# A nanobody on the strands of a KTSC domain

Let's begin with a phenylalanine. It sits on a β-strand of our target, a KTSC domain-containing protein from the Brucella/Ochrobactrum group, and its ring shares the surface with valines, glutamines and glutamates. We approach this mixed surface with a nanobody.

Here is the target: MTMETQVVSMEDNEAYSVQFFDDAGTAVSVYFQNPQHVHLSTADAVNEATARMLRLLKGACGQNIVERLEG

And here is the starting binder: DVQLVESGGGLVQPGGSLRLSCAASGFTSSLKAMGWFRQAPGKEREFIGAIVISINKAFYAVSEKGRFTISRDNSKNTLYLQMNSLRPEDTAVYYCAAGRTPLFRKSYMDYWGQGTLVTVSS

The two are predicted to dock like this:
């Protein structure tokens, strides 16, 4: 599986959106607010989006699915 | 169907400014995003930024450090790219693109203009 990302920031750096794409037609966009207007590198934005996505999945689907995704 | 026509390209000196326009016509109500890409000679087409139409907010590639501003005139279905502090490395063909999803990867852009050439040289 090949995963590509595109990292974008909203004007005035108020938020980031990290878009993830696989080679099977799946796309996920993770939007997160940046109230302190911190500049994130591409790698840091991807890591932050990934962490938020895992927290959302854990909340929605329970601990077991998150452990499988991490492990 | 949707047609996109760019205008405003040309020759400009380093340090100068240029404003590109993209007029959209046809079935524009299907559009969820409109944005700008560029392609310098010998390089891949590069995403600059886009507006998500439903919220009218601009998003920029993180490599674009505030010299470019994207805006849209709702009444005219026209997208703008304001480019300031231009450098020779900004020389490229600039493309307007639009898509039916709020995703900005070039493969998700359904409609493209023919491009407008911007040359930054003394």
């Amino acid at each position: 599986m090949t995963m590509e990302t595109q990292v974008v920031s909203m004007e005035d750096n108020e938020a980031y959106s990290v878009q993830f794409f696989d080679d099977a037609g799946t796309a996920v966009s993770v939007y997160f607010q940046n109230p302190q207007h911190v500049h994130l590198s591409t790698a840091d934005a991807v890591n932050e989006a990934t962490a938020r996505m895992l927290r959302l999945l854990k909340g929605a689907c329970g601990q077991n699915i998150v452990e499988r995704l991490e492990g | 169907d949707v047609q996109l026509v760019e205008s405003g390209g040309g020759l400009v000196q380093p340090g100068g400014s240029l404003r590109l326009s993209c007029a959209a016509s046809g079935f524009t109500s299907s559009l969820k995003a409109m944005g700008w890409f560029r392609q310098a000679p010998g390089k891949e087409r590069e995403f600059i930024g886009a507006i998500v139409i439903s919220i009218n907010k601009a998003f920029y590639a993180v490599s674009e450090k505030g010299r470019f501003t994207i805006s849209r005139d709702n009444s005219k279905n026209t997208l703008y790219l304001q480019m300031n502090s231009l450098r020779p490395e900004d020389t490229a063909v600039y493309y307007c693109a639009a898509g039916r999803t709020p995703l900005f990867r070039k493969s998700y852009m359904d409609y493209w203009g023919q491009g407008t050439l911007v040359t930054v040289s003394s």

All the structures and binding effects we discuss are computed, and none has been measured. Residues are numbered sequentially along each chain, without an antibody numbering scheme. Each trial makes one mutation in the best design so far, which we call the reference.

At the start, the binder's CDR3 loop lies against target residues Glu4, Gln6, Val8, Gln19 and Phe21. Its CDR2 loop and the adjoining framework follow the target from Val7 to Glu11, forming backbone hydrogen bonds along the way.

## CDR3 and the target's Gln19 and Phe21

Our first trial, R105V, is predicted to weaken binding greatly. The binder's Arg105 forms a salt bridge with target Glu4, makes a backbone hydrogen bond to Gln6 and rests against Phe21. With valine, the nanobody has no reliable placement on the target. A short, neutral side chain presumably lacks both the reach and the charge this spot calls for.

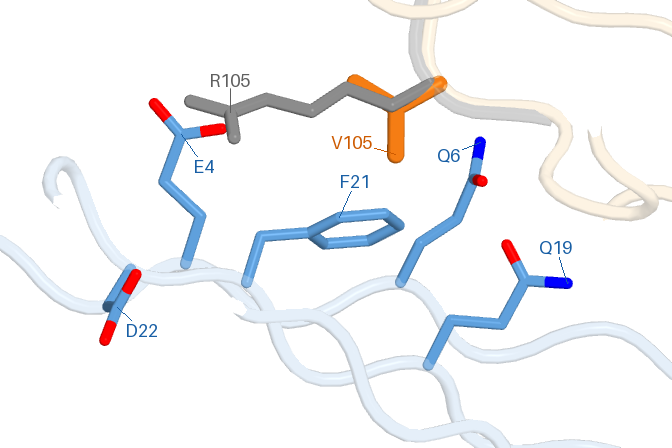
R105V is shown with the old side chain in gray, the new one in orange, and target Glu4, Gln6, Gln19, Phe21 and Asp22 in blue. In every panel, a dashed line is a polar contact in that particular model; some don't hold up in repeat predictions, and the text doesn't count them.

With L103K, predicted binding is sharply reduced. The binder's Leu103 lies against target Gln19 and Phe21, whereas the lysine variant cannot be positioned with confidence. One likely cost is drawing a charged group out of water onto a partly nonpolar patch.

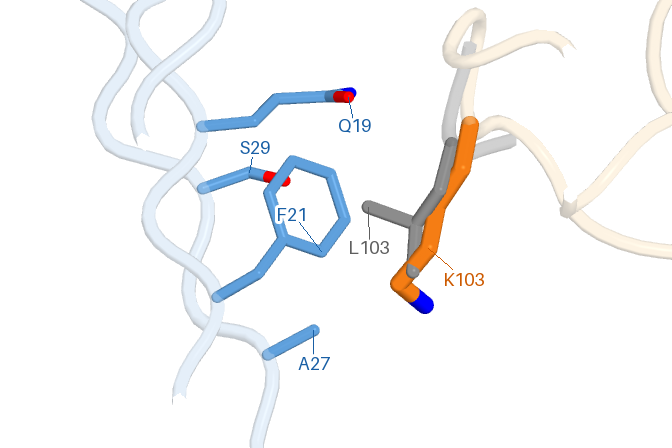
L103K is shown with target Gln19, Phe21, Ala27 and Ser29.

Next door, F104S is predicted to destabilize the complex severely. The binder's Phe104 covers target Val8 and makes a backbone hydrogen bond to Gln19. Serine yields no dependable arrangement, plausibly because it is too small and polar to cover the valine.

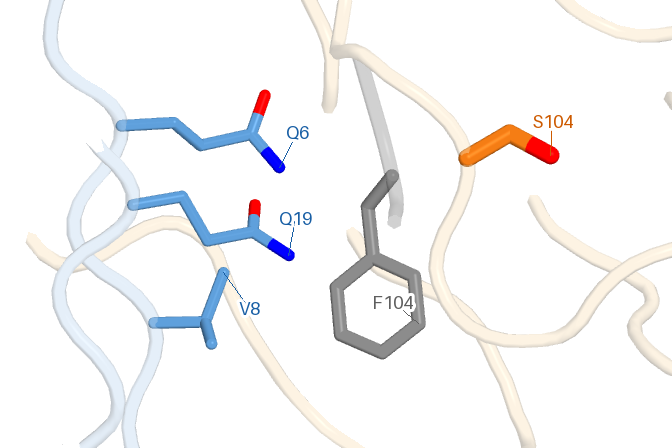
F104S is shown with target Gln6, Val8 and Gln19.

At the same position, F104R makes the modelled interaction much weaker. No convincing bound structure emerges to preserve the contacts with target Val8 and Gln19. Arginine is large, so bulk alone seems unable to replace the nonpolar ring.

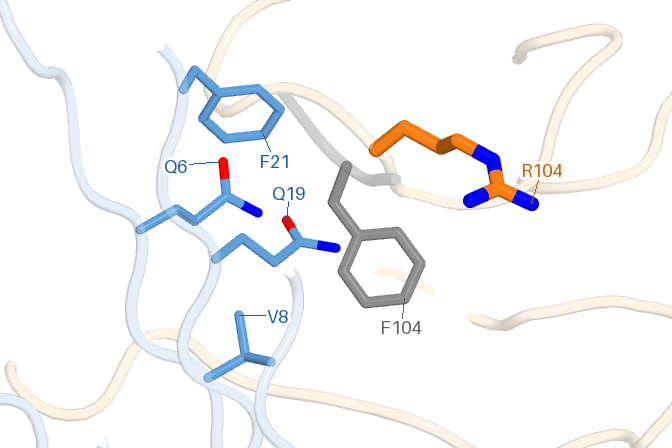
F104R appears beside target Gln6, Val8, Gln19 and Phe21.

Now take L103M, which leaves predicted binding essentially unchanged. Methionine keeps leucine's contacts with target Gln19 and Phe21 and extends to Ala27, Val28 and Ser29. Elsewhere, binder Tyr108 gains target Ala27, while binder Phe47 loses Gln6 and binder Ala58 loses its backbone pairing with Glu11. These changes may cancel out. The starting design remains our reference.

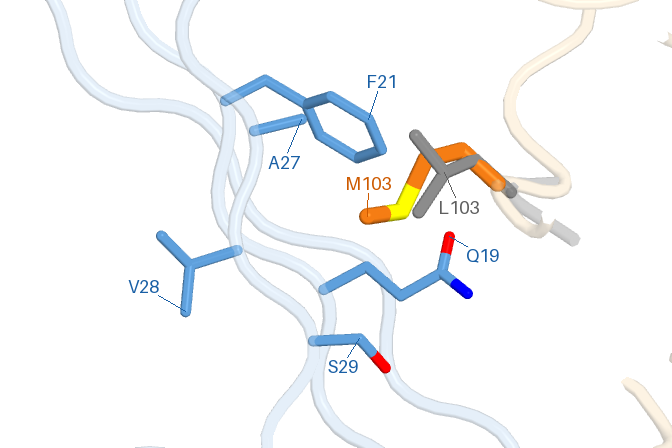
L103M appears beside target Gln19, Phe21, Ala27, Val28 and Ser29.

The R105D variant is expected to be a far weaker binder. It has no trustworthy bound geometry, but we can suggest a cause: arginine's positive charge complements target Glu4, and aspartate's negative charge would repel it.

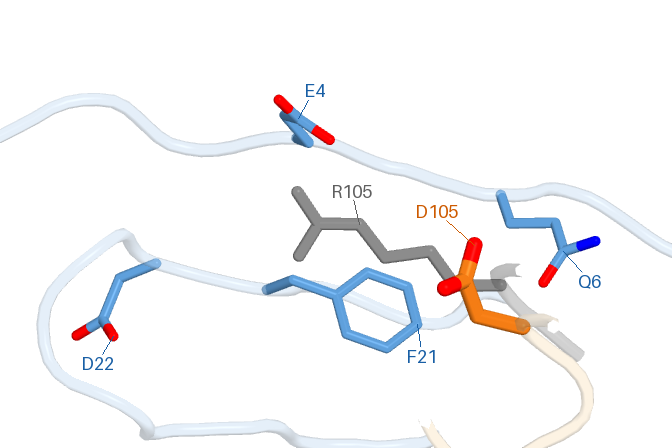
R105D is drawn with target Glu4, Gln6, Phe21 and Asp22.

## The target's Glu11 loop and the interface margins

Moving to CDR2, N56G is predicted to strengthen binding. Neither asparagine nor glycine holds a steady contact with the target, but nearby binder Ala58 gains another hydrogen bond from its backbone to target Glu11. Glycine allows backbone angles that other residues disfavor, which may help the loop settle. We carry N56G forward in a new reference.

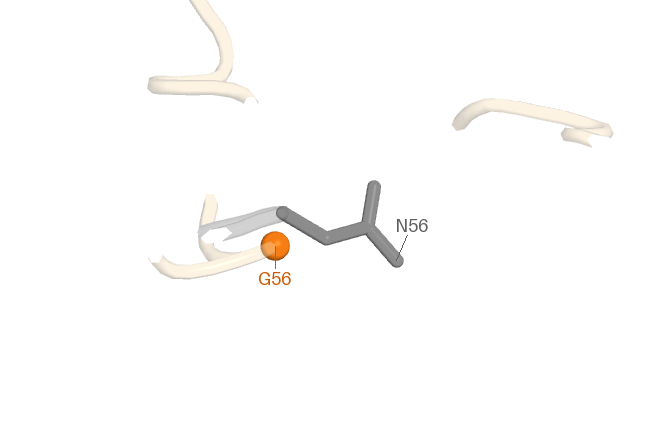
N56G is shown with no target residue close enough to draw.

Two residues along, A58P reduces predicted binding. The binder's Ala58 touches target Glu11 and hydrogen-bonds to it through the backbone, while proline only grazes Ser9, Met10 and Glu11. Binder Lys57 also switches its salt bridge from target Glu11 to Glu14. Proline has no amide hydrogen to donate, which probably explains the lost pairing. We keep alanine.

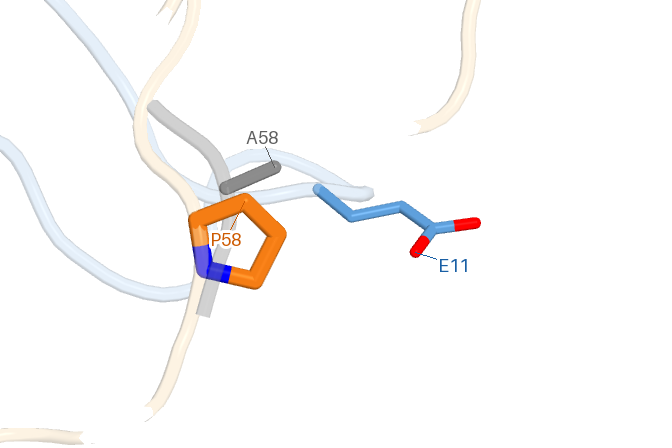
A58P is drawn with target Glu11.

Over in CDR3, K106A is predicted to stabilize the complex. Neither side chain engages the target consistently, and no contact changes elsewhere, so the contacts do not explain this result. The reference now carries N56G+K106A.

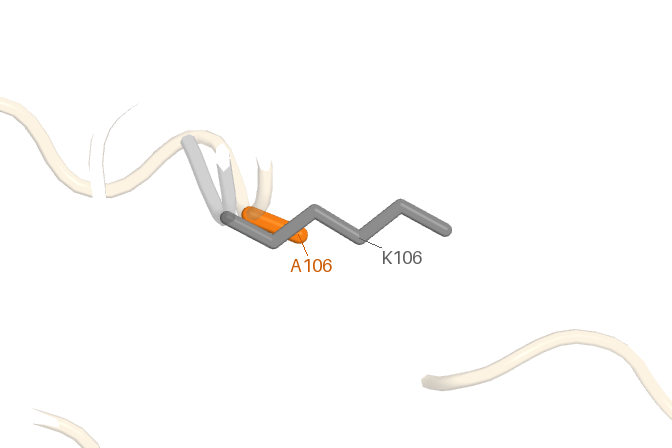
K106A is shown with no target residue within drawing distance.

## Across the strands, from Val8 to Phe21

On that reference we try R105I, and the modelled interaction gets much weaker. Isoleucine still touches target Phe21, but arginine's salt bridge with Glu4 is gone. Contact with target Ala27 also passes from binder Leu103 to Tyr108. This suggests that touching the ring is insufficient at position 105, and that the charge matters.

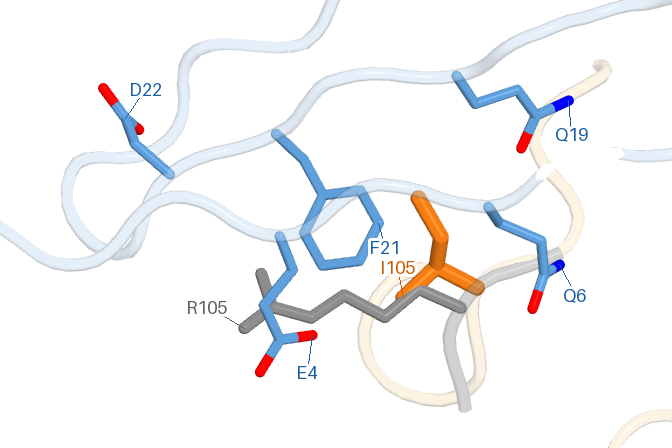
R105I is shown among target Glu4, Gln6, Gln19, Phe21 and Asp22.

In CDR2, F59L is predicted to weaken binding substantially. The binder's Phe59 spans target Val8, Met10 and Ser17, whereas leucine reaches only Val8. Among other shifts, binder Lys57 trades target Glu11 for Glu14, and binder Tyr108 gains a hydrogen bond to the backbone of target Gly25. Both side chains are nonpolar, so the breadth of the ring seems to be what counts.

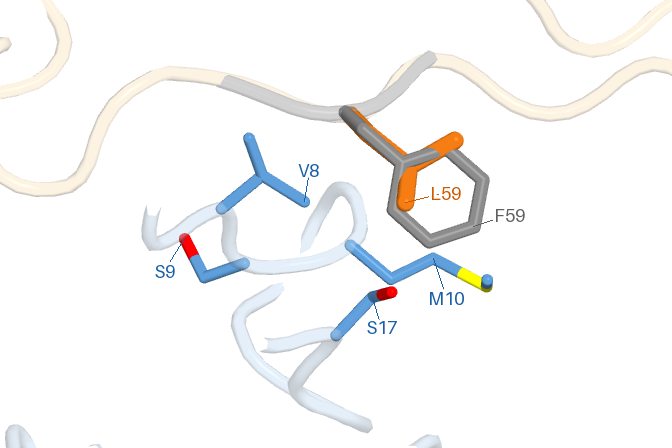
F59L is shown among target Val8, Ser9, Met10 and Ser17.

With F104T, predicted binding is greatly reduced. Threonine keeps the backbone hydrogen bond to target Gln19 and adds hydrogen bonds to Gln6 and Gln19, but it gives up the ring's packing against Val8 and Gln19. Binder Phe47 and Lys57 also lose their contacts with target Gln6 and Glu11, respectively. New polar bonds apparently cannot repay the lost nonpolar cover.

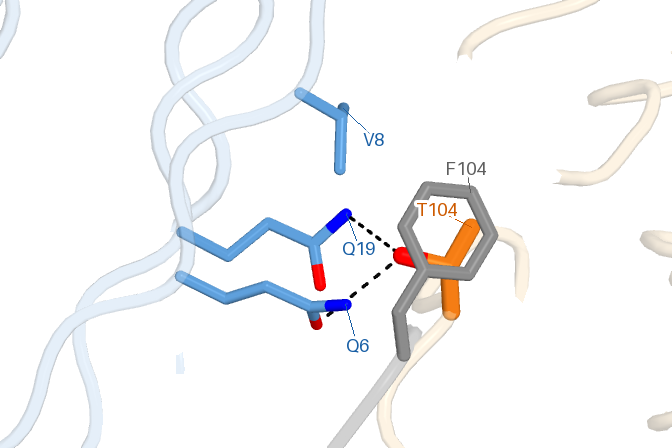
F104T appears with target Gln6, Val8 and Gln19.

The L103P variant is expected to be a much weaker binder. In this reference, Leu103 contacts target Gln19, Phe21 and Ala27, and with proline the binding mode becomes uncertain. Although proline is nonpolar, it is compact and constrains the backbone, so it may fall short of the patch or distort the loop.

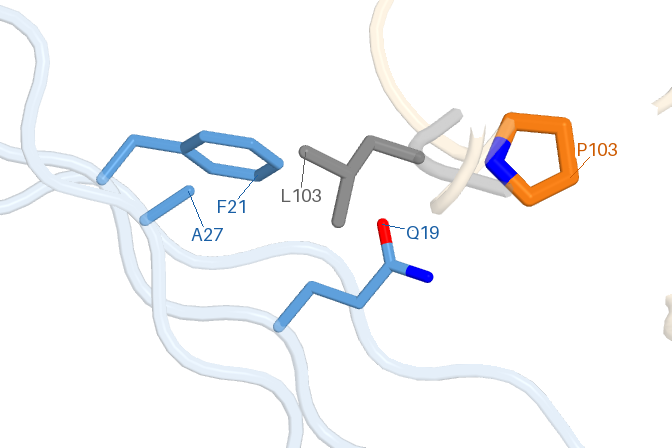
L103P is laid onto the earlier design's pose, with target Gln19, Phe21 and Ala27.

Next comes R105Y, which is predicted to destabilize the complex markedly. You might imagine tyrosine stacking on target Phe21, but no reliable complex emerges. Like valine, aspartate and isoleucine, it offers target Glu4 no positive charge, and that may be their shared problem.

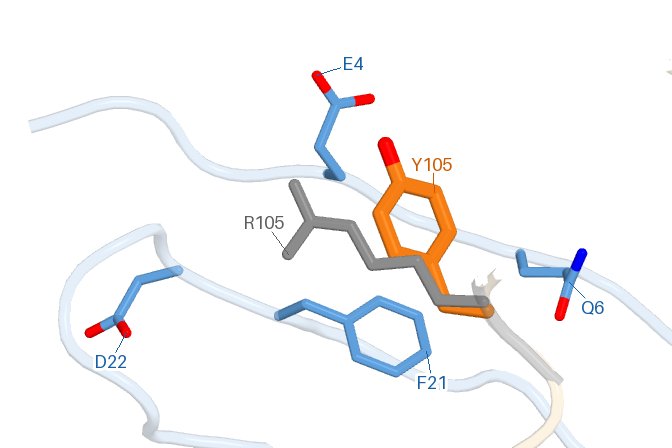
R105Y appears with target Glu4, Gln6, Phe21 and Asp22.

L103N makes the modelled interaction far weaker. Leucine's contacts with target Gln19, Phe21 and Ala27 give way to a poorly defined complex. Asparagine is close to leucine in size, so its polarity is the likelier cause, in line with the lysine and methionine trials.

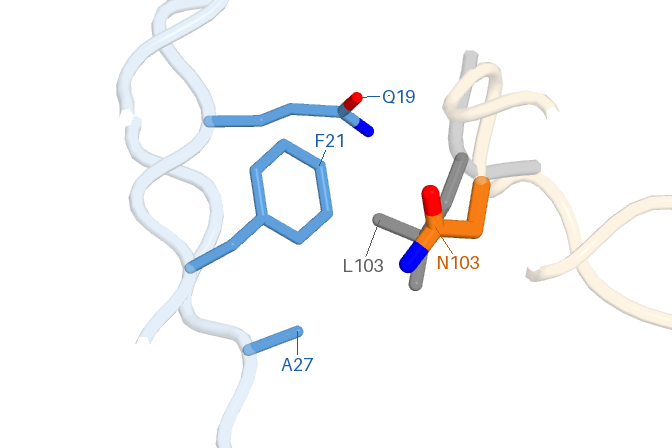
L103N is drawn with target Gln19, Phe21 and Ala27.

## Backbone contacts and the surrounding loops

We revisit A58P, now with K106A present, and it is again predicted to weaken binding. Alanine's backbone hydrogen bonds to target Glu11 disappear, proline merely brushes Ser9 through Glu11, and binder Lys57 turns toward target Glu14. The missing amide hydrogen remains a plausible cause. Our reference is still N56G+K106A.

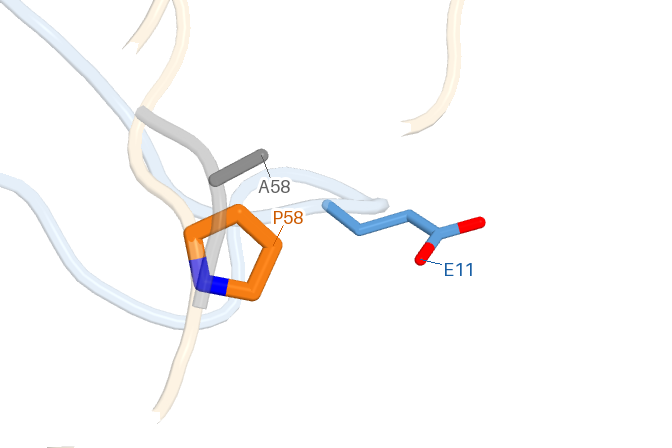
A58P is shown beside target Glu11.

With P102N in CDR3, predicted binding is improved. Proline and asparagine both make a backbone hydrogen bond to target Gln19, and the only other difference is that binder Leu103 stops touching Gln19. The contacts offer no clear explanation, though freeing the backbone from proline's ring may relax the loop. P102N joins the reference.

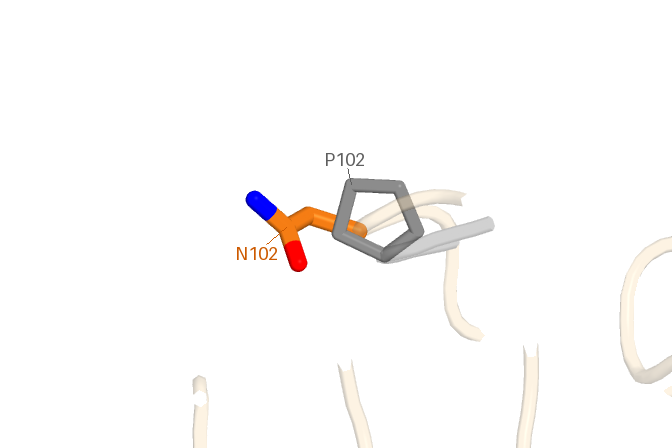
P102N is shown with no target residue near enough to include.

Back in CDR2, I53L leaves predicted binding about the same. Neither isomer makes a lasting contact with the target, which fits the lack of an effect. We retain isoleucine.

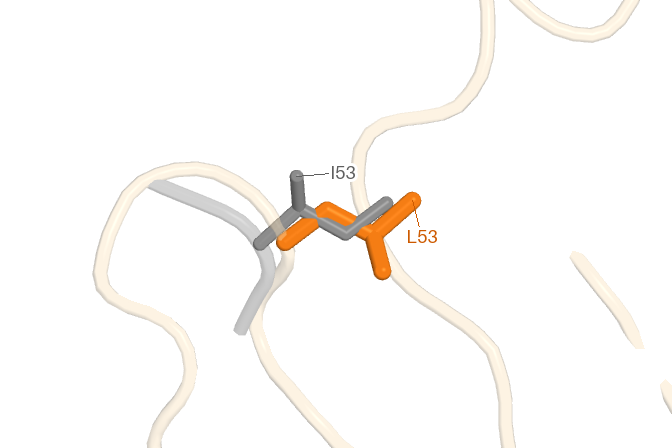
I53L is shown with no target residue close enough to draw.

## The whole interface

The best design carries N56G+P102N+K106A. It is expected to be a much stronger binder than the starting nanobody, although its interface is modelled with only moderate confidence.

Here is its sequence: DVQLVESGGGLVQPGGSLRLSCAASGFTSSLKAMGWFRQAPGKEREFIGAIVISIGKAFYAVSEKGRFTISRDNSKNTLYLQMNSLRPEDTAVYYCAAGRTNLFRASYMDYWGQGTLVTVSS

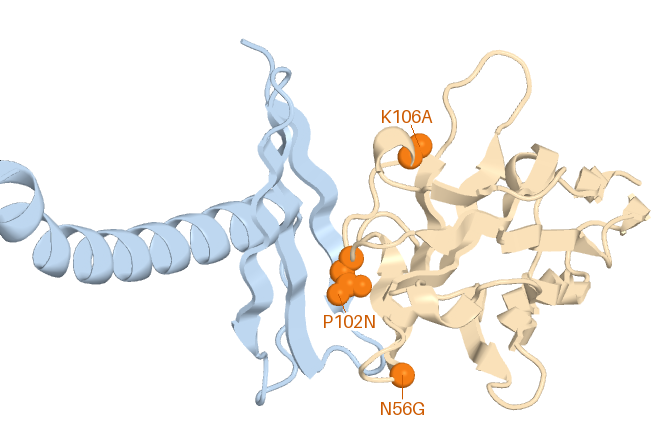
The whole complex shows the target in pale blue, the binder in pale orange, and the N56G+P102N+K106A positions as orange spheres.

So what does this target want from a binder? The predictions favor broad nonpolar rings at binder positions 59 and 104, with Phe59 over target Val8, Met10, Ser17 and Tyr31, and Phe104 over Val8 and Gln19. At binder position 103, they favor a sizeable nonpolar chain, leucine or methionine, against target Phe21 and Ala27. At 105, they favor arginine, which both lies on target Phe21 and pairs with Glu4. Backbone hydrogen bonds from binder Ala58, Tyr60 and Val62 to target Glu11, Ser9 and Val7 complete the arrangement.

The predicted gains come from binder positions 56, 102 and 106, where no side chain makes a steady target contact, so the loops around the interface look like the place to explore. Within the interface, the predictions argue against proline at 58 or 103, polar or charged residues at 103 or 104, trading the ring at 59 for a smaller side chain, and giving up the positive charge at 105.